# Shaping an antibody against a bacterial DUF4435 protein

The surface this antibody Fv covers on its target, a bacterial DUF4435 domain-containing protein, runs from acidic loops with an exposed methionine, across strands bearing aromatic rings, to a helix carrying both charges.

Target sequence: MKYHIEDLRDQLHNHNWIVLKESEGNDLDISEYWTIRHRYQPNKTCTLVFEGMDDLEVLPIEKSYACFLSEEPTISLYFSKSIKLWKRDLNTFILNLNSFIIY

Starting antibody: VH: QVELVQSGAEVKKPGESLKISCKGSGYTFTKSPIGWVRQAPGKGLEWMGIISPGKSKTRYSPSFQGQVTISADKSISTAYLQWSSLKASDTAMYYCARIGDETGPLVLGYWGQGTLVTVSS VL: DIALTQPASVSGSPGQSITISCTGTSSDVRAMNYVSWYQQHPGKAPKLMIYEEEERPSGVSNRFSGSKSGNTASLTISGLQAEDEADYYCSSPGLFFSSLVFGGGTKLTVL

Modelled complex:
């Protein structure tokens, strides 16, 4: 759903993350890569990987069903259609992402 | 209405090849992945892998990587599970399942009836 | 990697409520956020009863409910009926969201 990507952008921004670059994924199972940086860690970048499974030659990011941090894939976010689960899990994802880079 | 119809039961000997099928109907075959689940006699369910039929893009469970081949023929709306050389330990019920659009990925909303494969000398 | 642990069997009498548990290993608590439940009668394919922890598909009785507390998901069946006698499996996404893990299954007996 389109609101997942919009919400993720908003939460990243609100928690001091900057999306530096959005790179095209592959035509197998990755829709996009986002290179991100935290304002309090200006010399570190990390990568969000958006996972999808579809028959398209270019998998649109809106068709992703999850994303994960390339540097620590257990930091991941499922794109639930349940608004309640989505809000909980997005919040948890941002907290885990902050803990990874800052601590 | 969504339906998955699997090929009939098979009795084989060790070392033989086998290809079983799962035909989907009542939906656009190329828009929903098909997964395969194994159930050995008296045992639980095991995830084997998944195919997106439109581009024949597959992903296998680590336990089954290199052990089976999952494929599809979108012109006849059919997915396949294939062994090049069967072992006695391949004796099991094999289900195909479709991911439901409303339930999201990795939720198996629609199941075939199962194909019993018996491998014995 | 996550493993899902279920009791081998549970039992109840008609009209009672019973709960079947599914406990994940402590190695990846995130995976327990998206547990699904399947019912399997003897000789038949599994049927989806609950997905995404608590959601019921169309056509599944509201006697079936799902919940989660910490590292344990639960399937609760209220108003137990004879046709509820079956095997029940939990499942969750693995470390990558294109793989599944199943619990070992729970045989429910209706006495």
């Amino acid at each position: 759903m389109k609101y997942h990507i919009e919400d993720l952008r908003d939460q990243l921004h609100n928690h001091n993350w900057i999306v530096l670059k959005e790179s095209e994924g592959n035509d197998l199972d990755i829709s996009e890569y986002w290179t991100i940086r935290h304002r309090y860690q200006p010399n570190k970048t990390c990568t969000l990987v958006f996972e999808g499974m579809d028959d398209l030659e270019v998998l649109p990011i809106e068709k992703s069903y999850a994303c994960f941090l390339s540097e620590e894939p257990t930091i991941s976010l499922y794109f639930s259609k349940s608004i309640k689960l989505w809000k909980r899990d997005l919040n948890t994802f941002i907290l885990n992402l902050n803990s990874f880079i800052i601590y | 209405q969504v339906e998955l119809v699997q090929s009939g039961a098979e009795v084989k000997k060790p070392g033989e090849s086998l290809k079983i099928s799962c035909k989907g109907s009542g939906y656009t075959f190329t828009k929903s992945p098909i997964g395969w689940v194994r159930q050995a006699p008296g045992k639980g369910l095991e995830w084997m892998g998944i195919i997106s039929p439109g581009k024949s893009k597959t992903r296998y469970s680590p336990s089954f990587q290199g052990q089976v081949t999952i494929s599809a023929d979108k012109s006849i709306s059919t997915a396949y599970l294939q062994w090049s050389s069967l072992k006695a330990s391949d004796t099991a019920m094999y289900y195909c399942a479709r991911i439901g659009d409303e339930t999201g990925p990795l939720v198996l909303g629609y199941w075939g009836q199962g194909t019993l494969v018996t491998v014995s000398s | 990697d996550i493993a899902l642990t279920q009791p081998a069997s549970v039992s109840g009498s008609p009209g009672q409520s019973i709960t079947i548990s599914c406990t994940g290993t402590s190695s990846d608590v995130r995976a327990m956020n998206y547990v699904s439940w399947y019912q399997q009668h003897p000789g038949k394919a599994p049927k989806l009863m609950i997905y995404e922890e608590e959601e019921r598909p169309s056509g599944v009785s509201n006697r079936f409910s799902g919940s989660k507390s910490g590292n344990t998901a639960s399937l609760t069946i209220s108003g137990l009926q004879a046709e509820d006698e079956a095997d029940y499996y939990c499942s969750s996404p693995g470390l990558f969201f294109s793989s599944l893990v199943f619990g070992g299954g729970t045989k429910l007996t209706v006495l």

All structures and binding effects here come from computer prediction, not from experiment. Numbering is sequential along each chain. Antibody residues are marked heavy-chain or light-chain, and unmarked residues belong to the target. Each design is compared with its parent, the best design so far.

## The heavy-chain loops and the central tyrosines

Would heavy-chain E102R, replacing a CDR-H3 glutamate that only grazes K81, be a step backward?

Prediction: Yes, binding worsens, and the parent stays. The arginine cannot be placed reliably, so contacts offer no explanation.

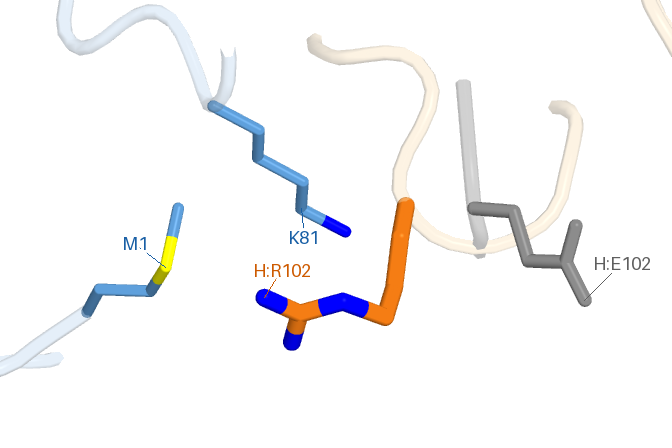
Heavy-chain E102R is overlaid on the parent's pose near M1 and K81, with the old side chain gray, the new one orange and target residues blue. In every panel, a dashed line is a polar contact in that particular model; the text counts only contacts that most of the models share.

Good or bad for binding: heavy-chain K57F + G104S? The lysine rests on L28, while the glycine brushes Y78 and K81.

Prediction: Good, and this becomes the parent. The phenylalanine lies against L28, D29 and M53, and the serine hydrogen-bonds to Y78, which heavy-chain L106 now also touches. Broader packing, the new bond or both may be responsible.

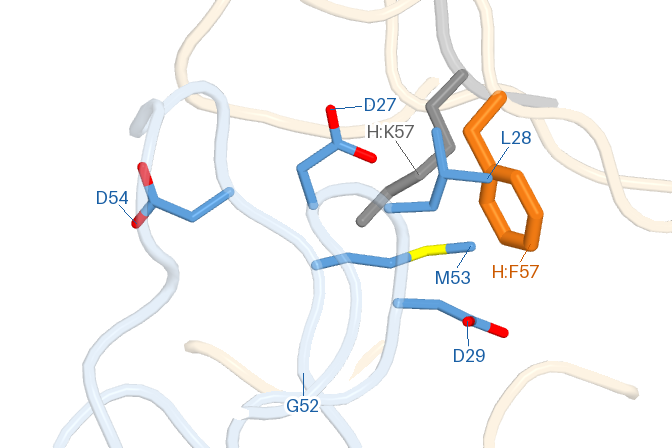
Heavy-chain K57F is shown with L28, D29 and M53.

Is heavy-chain P105M positive, negative or null for affinity? The proline sits against Y65.

Prediction: Positive, most likely, so it is kept. The methionine's backbone hydrogen-bonds to Y78. Proline made such a bond in the starting antibody, so a more flexible residue may help the loop recover it.

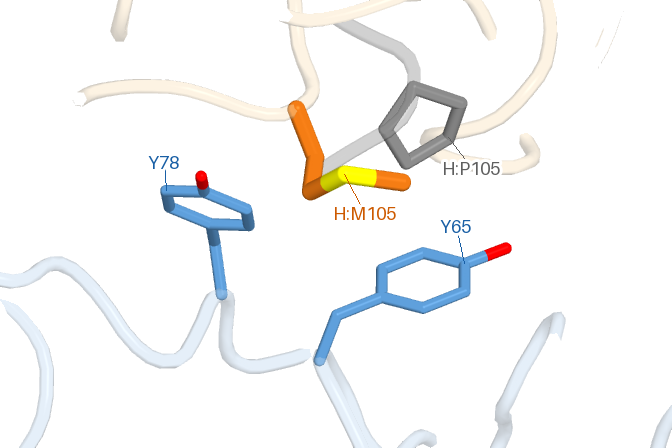
Heavy-chain P105M is shown beside Y65 and Y78.

Would heavy-chain P33L + light-chain F97I set the binder back? The proline touches M53, and the phenylalanine nestles among Y65, A66, S76, L77 and Y78.

Prediction: Yes, binding weakens, and the pair is dropped. Leucine still meets M53, but isoleucine only skims Y65, and heavy-chain I50 and F57 lose contact with M53 and D29, respectively. Removing the broad ring from the strands is a plausible cause, though neither change is tested alone.

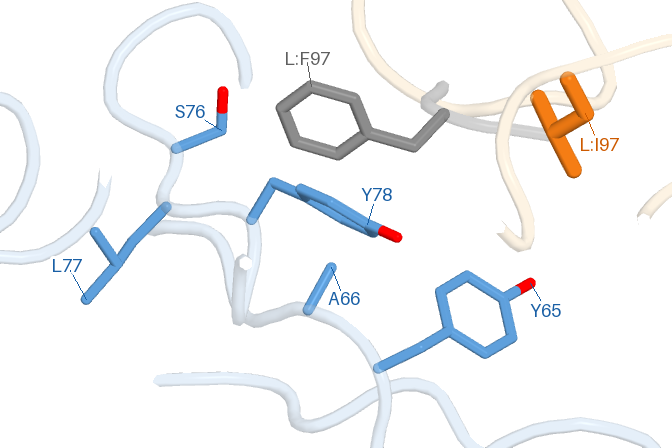
Light-chain F97I is shown among Y65, A66, S76, L77 and Y78.

Is it good or bad to restore two starting residues with heavy-chain F57K + M105P? The phenylalanine covers L28 and D29, and the methionine's backbone bonds to Y78.

Prediction: Very bad for binding, so the parent stands. Lysine retains only L28, and proline makes no lasting contact. The antibody shifts, and heavy-chain T30 lets go of D55, suggesting that the replaced pair helps seat neighboring loops.

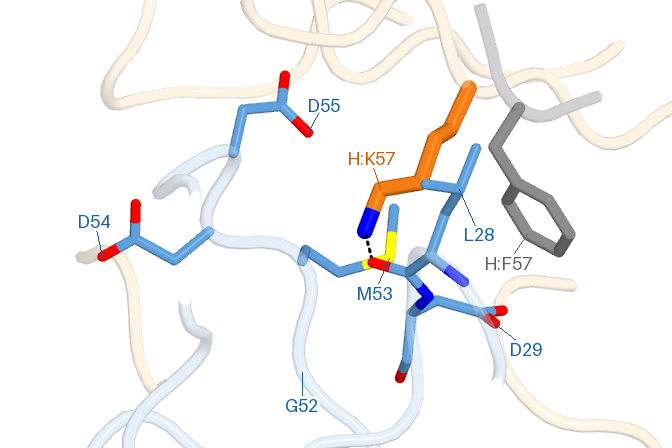
Heavy-chain F57K is shown near L28, D29, M53 and D55.

## The helix and the acidic loops

How does light-chain D28Q + Y34R rate for affinity? The aspartate grazes T74, while the tyrosine lies against Y78, S80, L85 and D89, hydrogen-bonding to the last.

Prediction: Negative, most likely, and neither is kept. Glutamine finds no stable partner, and arginine holds only Y78. Although it could in principle pair with D89, arginine seems a poor substitute for a ring that packs and bonds at once.

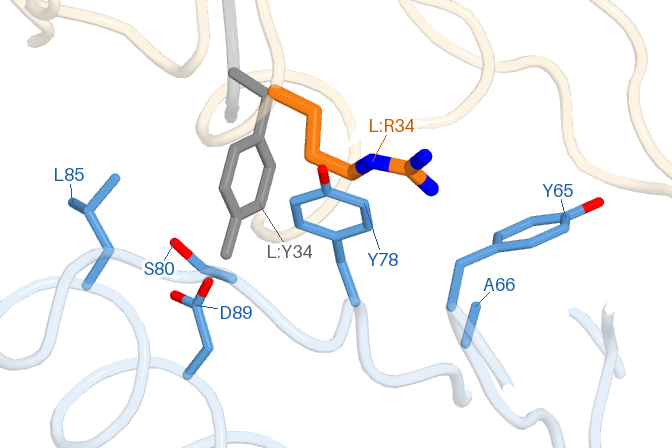
Light-chain Y34R is shown with Y78, S80, L85 and D89.

Would heavy-chain K31I + K55Y be a step backward? The first lysine forms a salt bridge with D54 and touches D55. The second bonds to the backbones of D27 and L56 and leans on L28.

Prediction: Yes, binding worsens sharply, and the parent remains. Isoleucine disengages, tyrosine moves to D54 and bonds to its backbone, and heavy-chain F57 loses L28. Removing positive charges beside such acidic loops is probably costly.

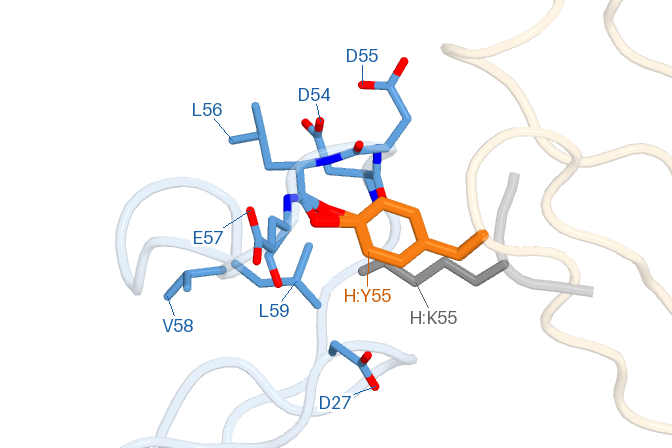
Heavy-chain K55Y is shown with D27, D54, D55 and L56.

## The light-chain loops along the strands

Good or bad for binding: light-chain F96R, at a CDR-L3 ring that rests on F68?

Prediction: Good, and it is carried forward. Arginine keeps the F68 contact and forms salt bridges with D29 and E51, while heavy-chain R59 gives up its bridge to E51. A long side chain with a positive tip appears to suit this meeting of aromatic and acidic surfaces.

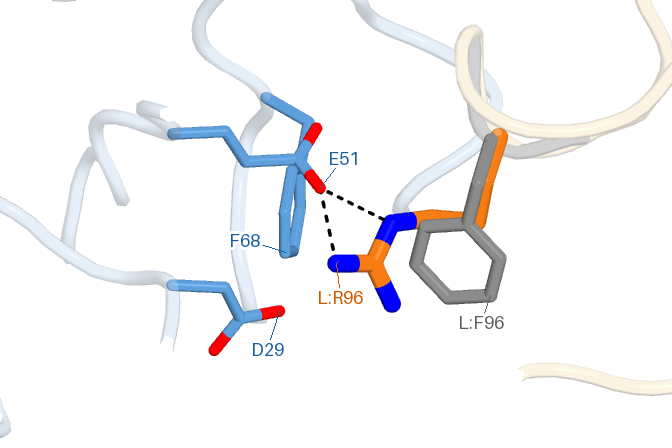
Light-chain F96R is shown with D29, E51 and F68.

Is light-chain R30Q positive, negative or null for affinity? The arginine hydrogen-bonds to S76.

Prediction: Negative, most likely, so arginine stays. Glutamine merely brushes T74, S76 and N96, and may be too short to hold the bond.

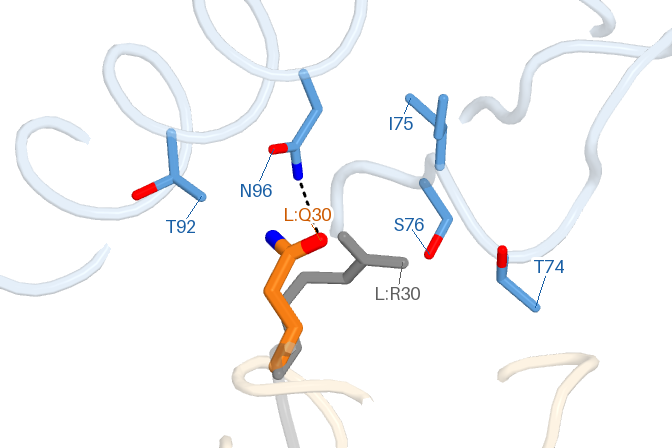
Light-chain R30Q is shown near T74, S76 and N96.

Would light-chain R96Y be a setback? This arginine bridges to D29 and E51 and lies against F68.

Prediction: Yes, binding declines, and the change is discarded. Tyrosine settles on nothing. Like the original phenylalanine, it lacks the charge that these acids seem to reward.

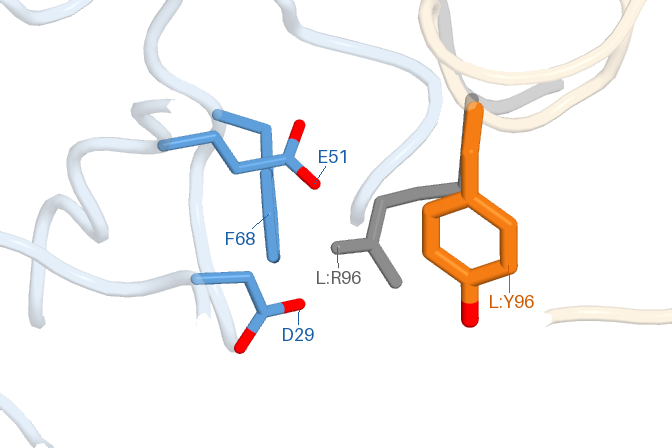
Light-chain R96Y is shown beside D29, E51 and F68.

Good or bad for binding: heavy-chain P33M + light-chain R96N? The proline meets M53, and the arginine engages D29, E51 and F68.

Prediction: Very bad, leaving the parent in place. Methionine keeps M53, but asparagine has no persistent contact, and heavy-chain K31 loses D55. The missing salt bridges probably matter, though the methionine may share the blame.

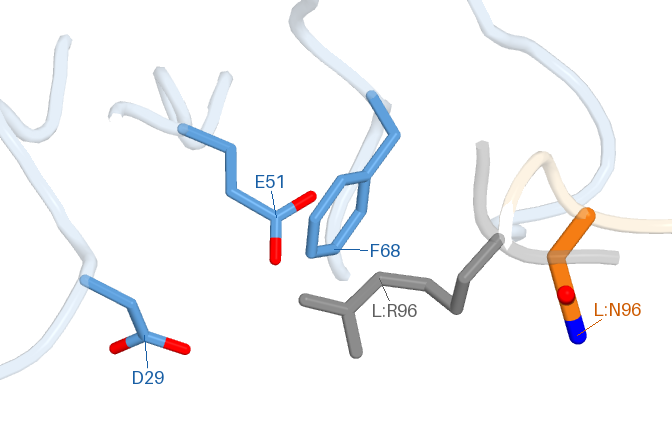
Light-chain R96N is shown with D29, E51 and F68.

## In and around the heavy-chain contact patch

How does heavy-chain L108F rate for affinity, given that this CDR-H3 leucine has no regular contact with the target?

Prediction: Null, most likely, and the parent is retained. Phenylalanine does not engage the target either, which may explain why its bulk matters little.

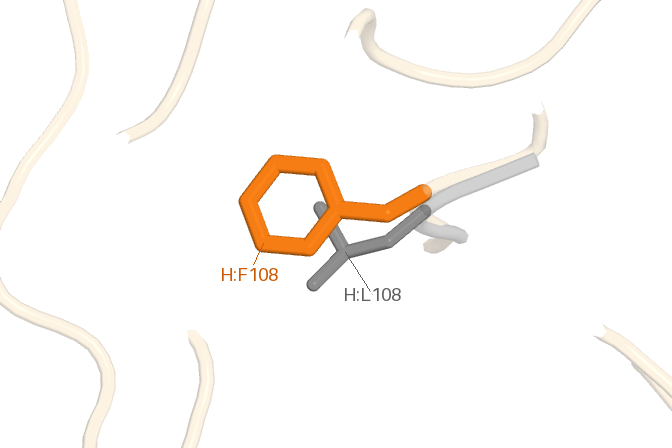
Heavy-chain L108F is shown with no target residue close enough to draw.

Would heavy-chain F57K + light-chain E53D be a step backward? The phenylalanine rests on D29, and the glutamate forms a salt bridge with R88.

Prediction: Yes, binding is much worse, and both are dropped. Lysine lies against D27 and L28 instead, the shorter aspartate scarcely reaches R88, and heavy-chain T30 and K31 lose contacts at D54 and D55. Lost ring packing and lost reach could both contribute.

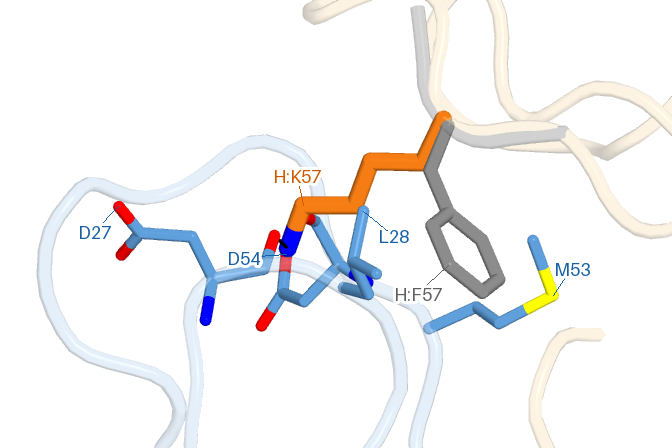
Heavy-chain F57K is shown near D27, L28, M53 and D54, with the parent overlaid on the new pose.

Good or bad for binding: heavy-chain P33W + G109A? The proline touches only M53, and the glycine has no consistent target partner.

Prediction: Good, making this the parent. Tryptophan spans D29, M53 and Y65, and heavy-chain M105 takes over from heavy-chain I50 against M53. The large ring plausibly links loop and strand surfaces. Alanine stays out of contact, but an indirect contribution cannot be excluded.

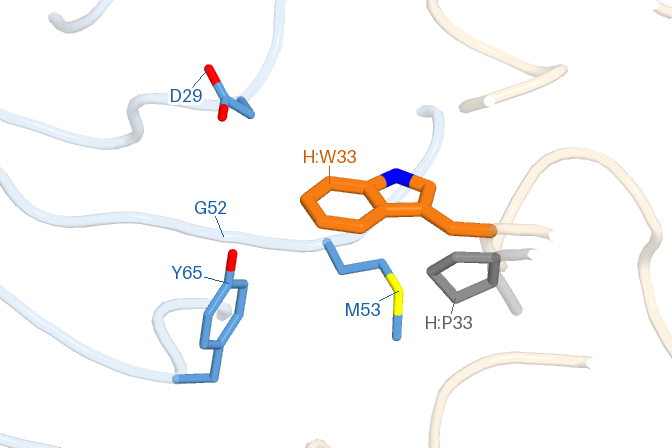
Heavy-chain P33W is shown with D29, G52, M53 and Y65.

## The charged pair on the helix

Is heavy-chain L106R + light-chain N33D positive, negative or null for affinity? The leucine lies on Y78, and the asparagine hydrogen-bonds to R88.

Prediction: Strongly negative, most likely, so neither is adopted. Arginine still meets Y78, while aspartate gains a salt bridge to R88 but sits near the negative D89. Heavy-chain W33 and light-chain F97 also lose some strand contacts. Repulsion, a charge intruding on the aromatic center, or both may be at work.

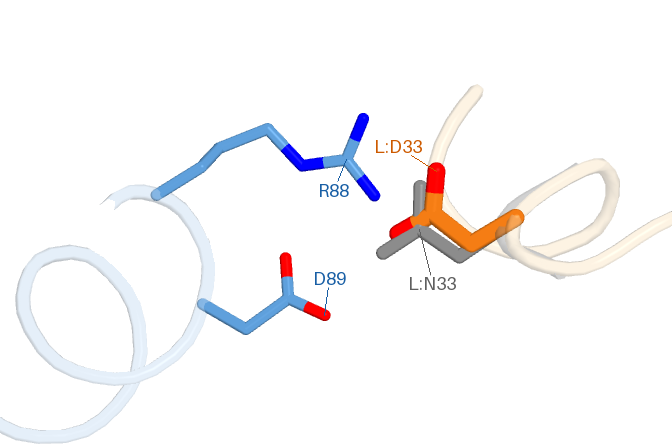
Light-chain N33D is shown beside R88 and D89.

Would light-chain N33E alone, replacing that same partner of R88, set the binder back?

Prediction: Yes, binding worsens, and asparagine stays. Glutamate loses the R88 bond and lies close to D89, while light-chain Y34 loses packing against S80 and D89. This supports the inference that D89 repels an acid here.

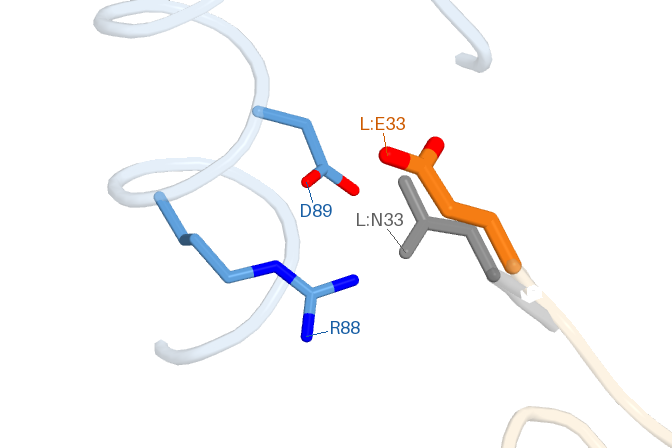
Light-chain N33E is shown beside R88 and D89.

## The whole interface

The best design carries heavy-chain P33W + K57F + G104S + P105M + G109A and light-chain F96R. It is predicted to bind far better than the starting antibody, with a confidently modelled interface.

Final antibody: VH: QVELVQSGAEVKKPGESLKISCKGSGYTFTKSWIGWVRQAPGKGLEWMGIISPGKSFTRYSPSFQGQVTISADKSISTAYLQWSSLKASDTAMYYCARIGDETSMLVLAYWGQGTLVTVSS VL: DIALTQPASVSGSPGQSITISCTGTSSDVRAMNYVSWYQQHPGKAPKLMIYEEEERPSGVSNRFSGSKSGNTASLTISGLQAEDEADYYCSSPGLRFSSLVFGGGTKLTVL

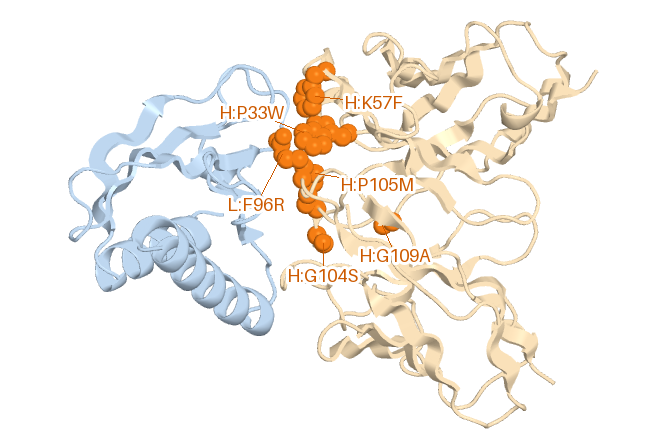
The final complex shows the target in pale blue, the antibody in pale orange and side chains that differ from the start as orange spheres.

Over the central patch of M53, Y65 and Y78 and the adjoining L28, the predictions favor broad rings: tryptophan at heavy-chain 33 and phenylalanine at heavy-chain 57 and light-chain 97, though each was changed only alongside another residue. Heavy-chain S104 and M105 add hydrogen bonds to Y78.

Facing the acidic residues, they favor positive charge, most clearly arginine at light-chain 96 against D29 and E51, and probably the lysines at heavy-chain 31 and 55. Toward the helix, they favor keeping polar partners of suitable reach: light-chain R30 for S76, light-chain Y34 for D89, and light-chain N33 and E53 for R88.

The predictions argue against shortening these partners, trading packed rings for charged side chains, or placing an acid at light-chain 33, where D89 lies next to the inviting R88.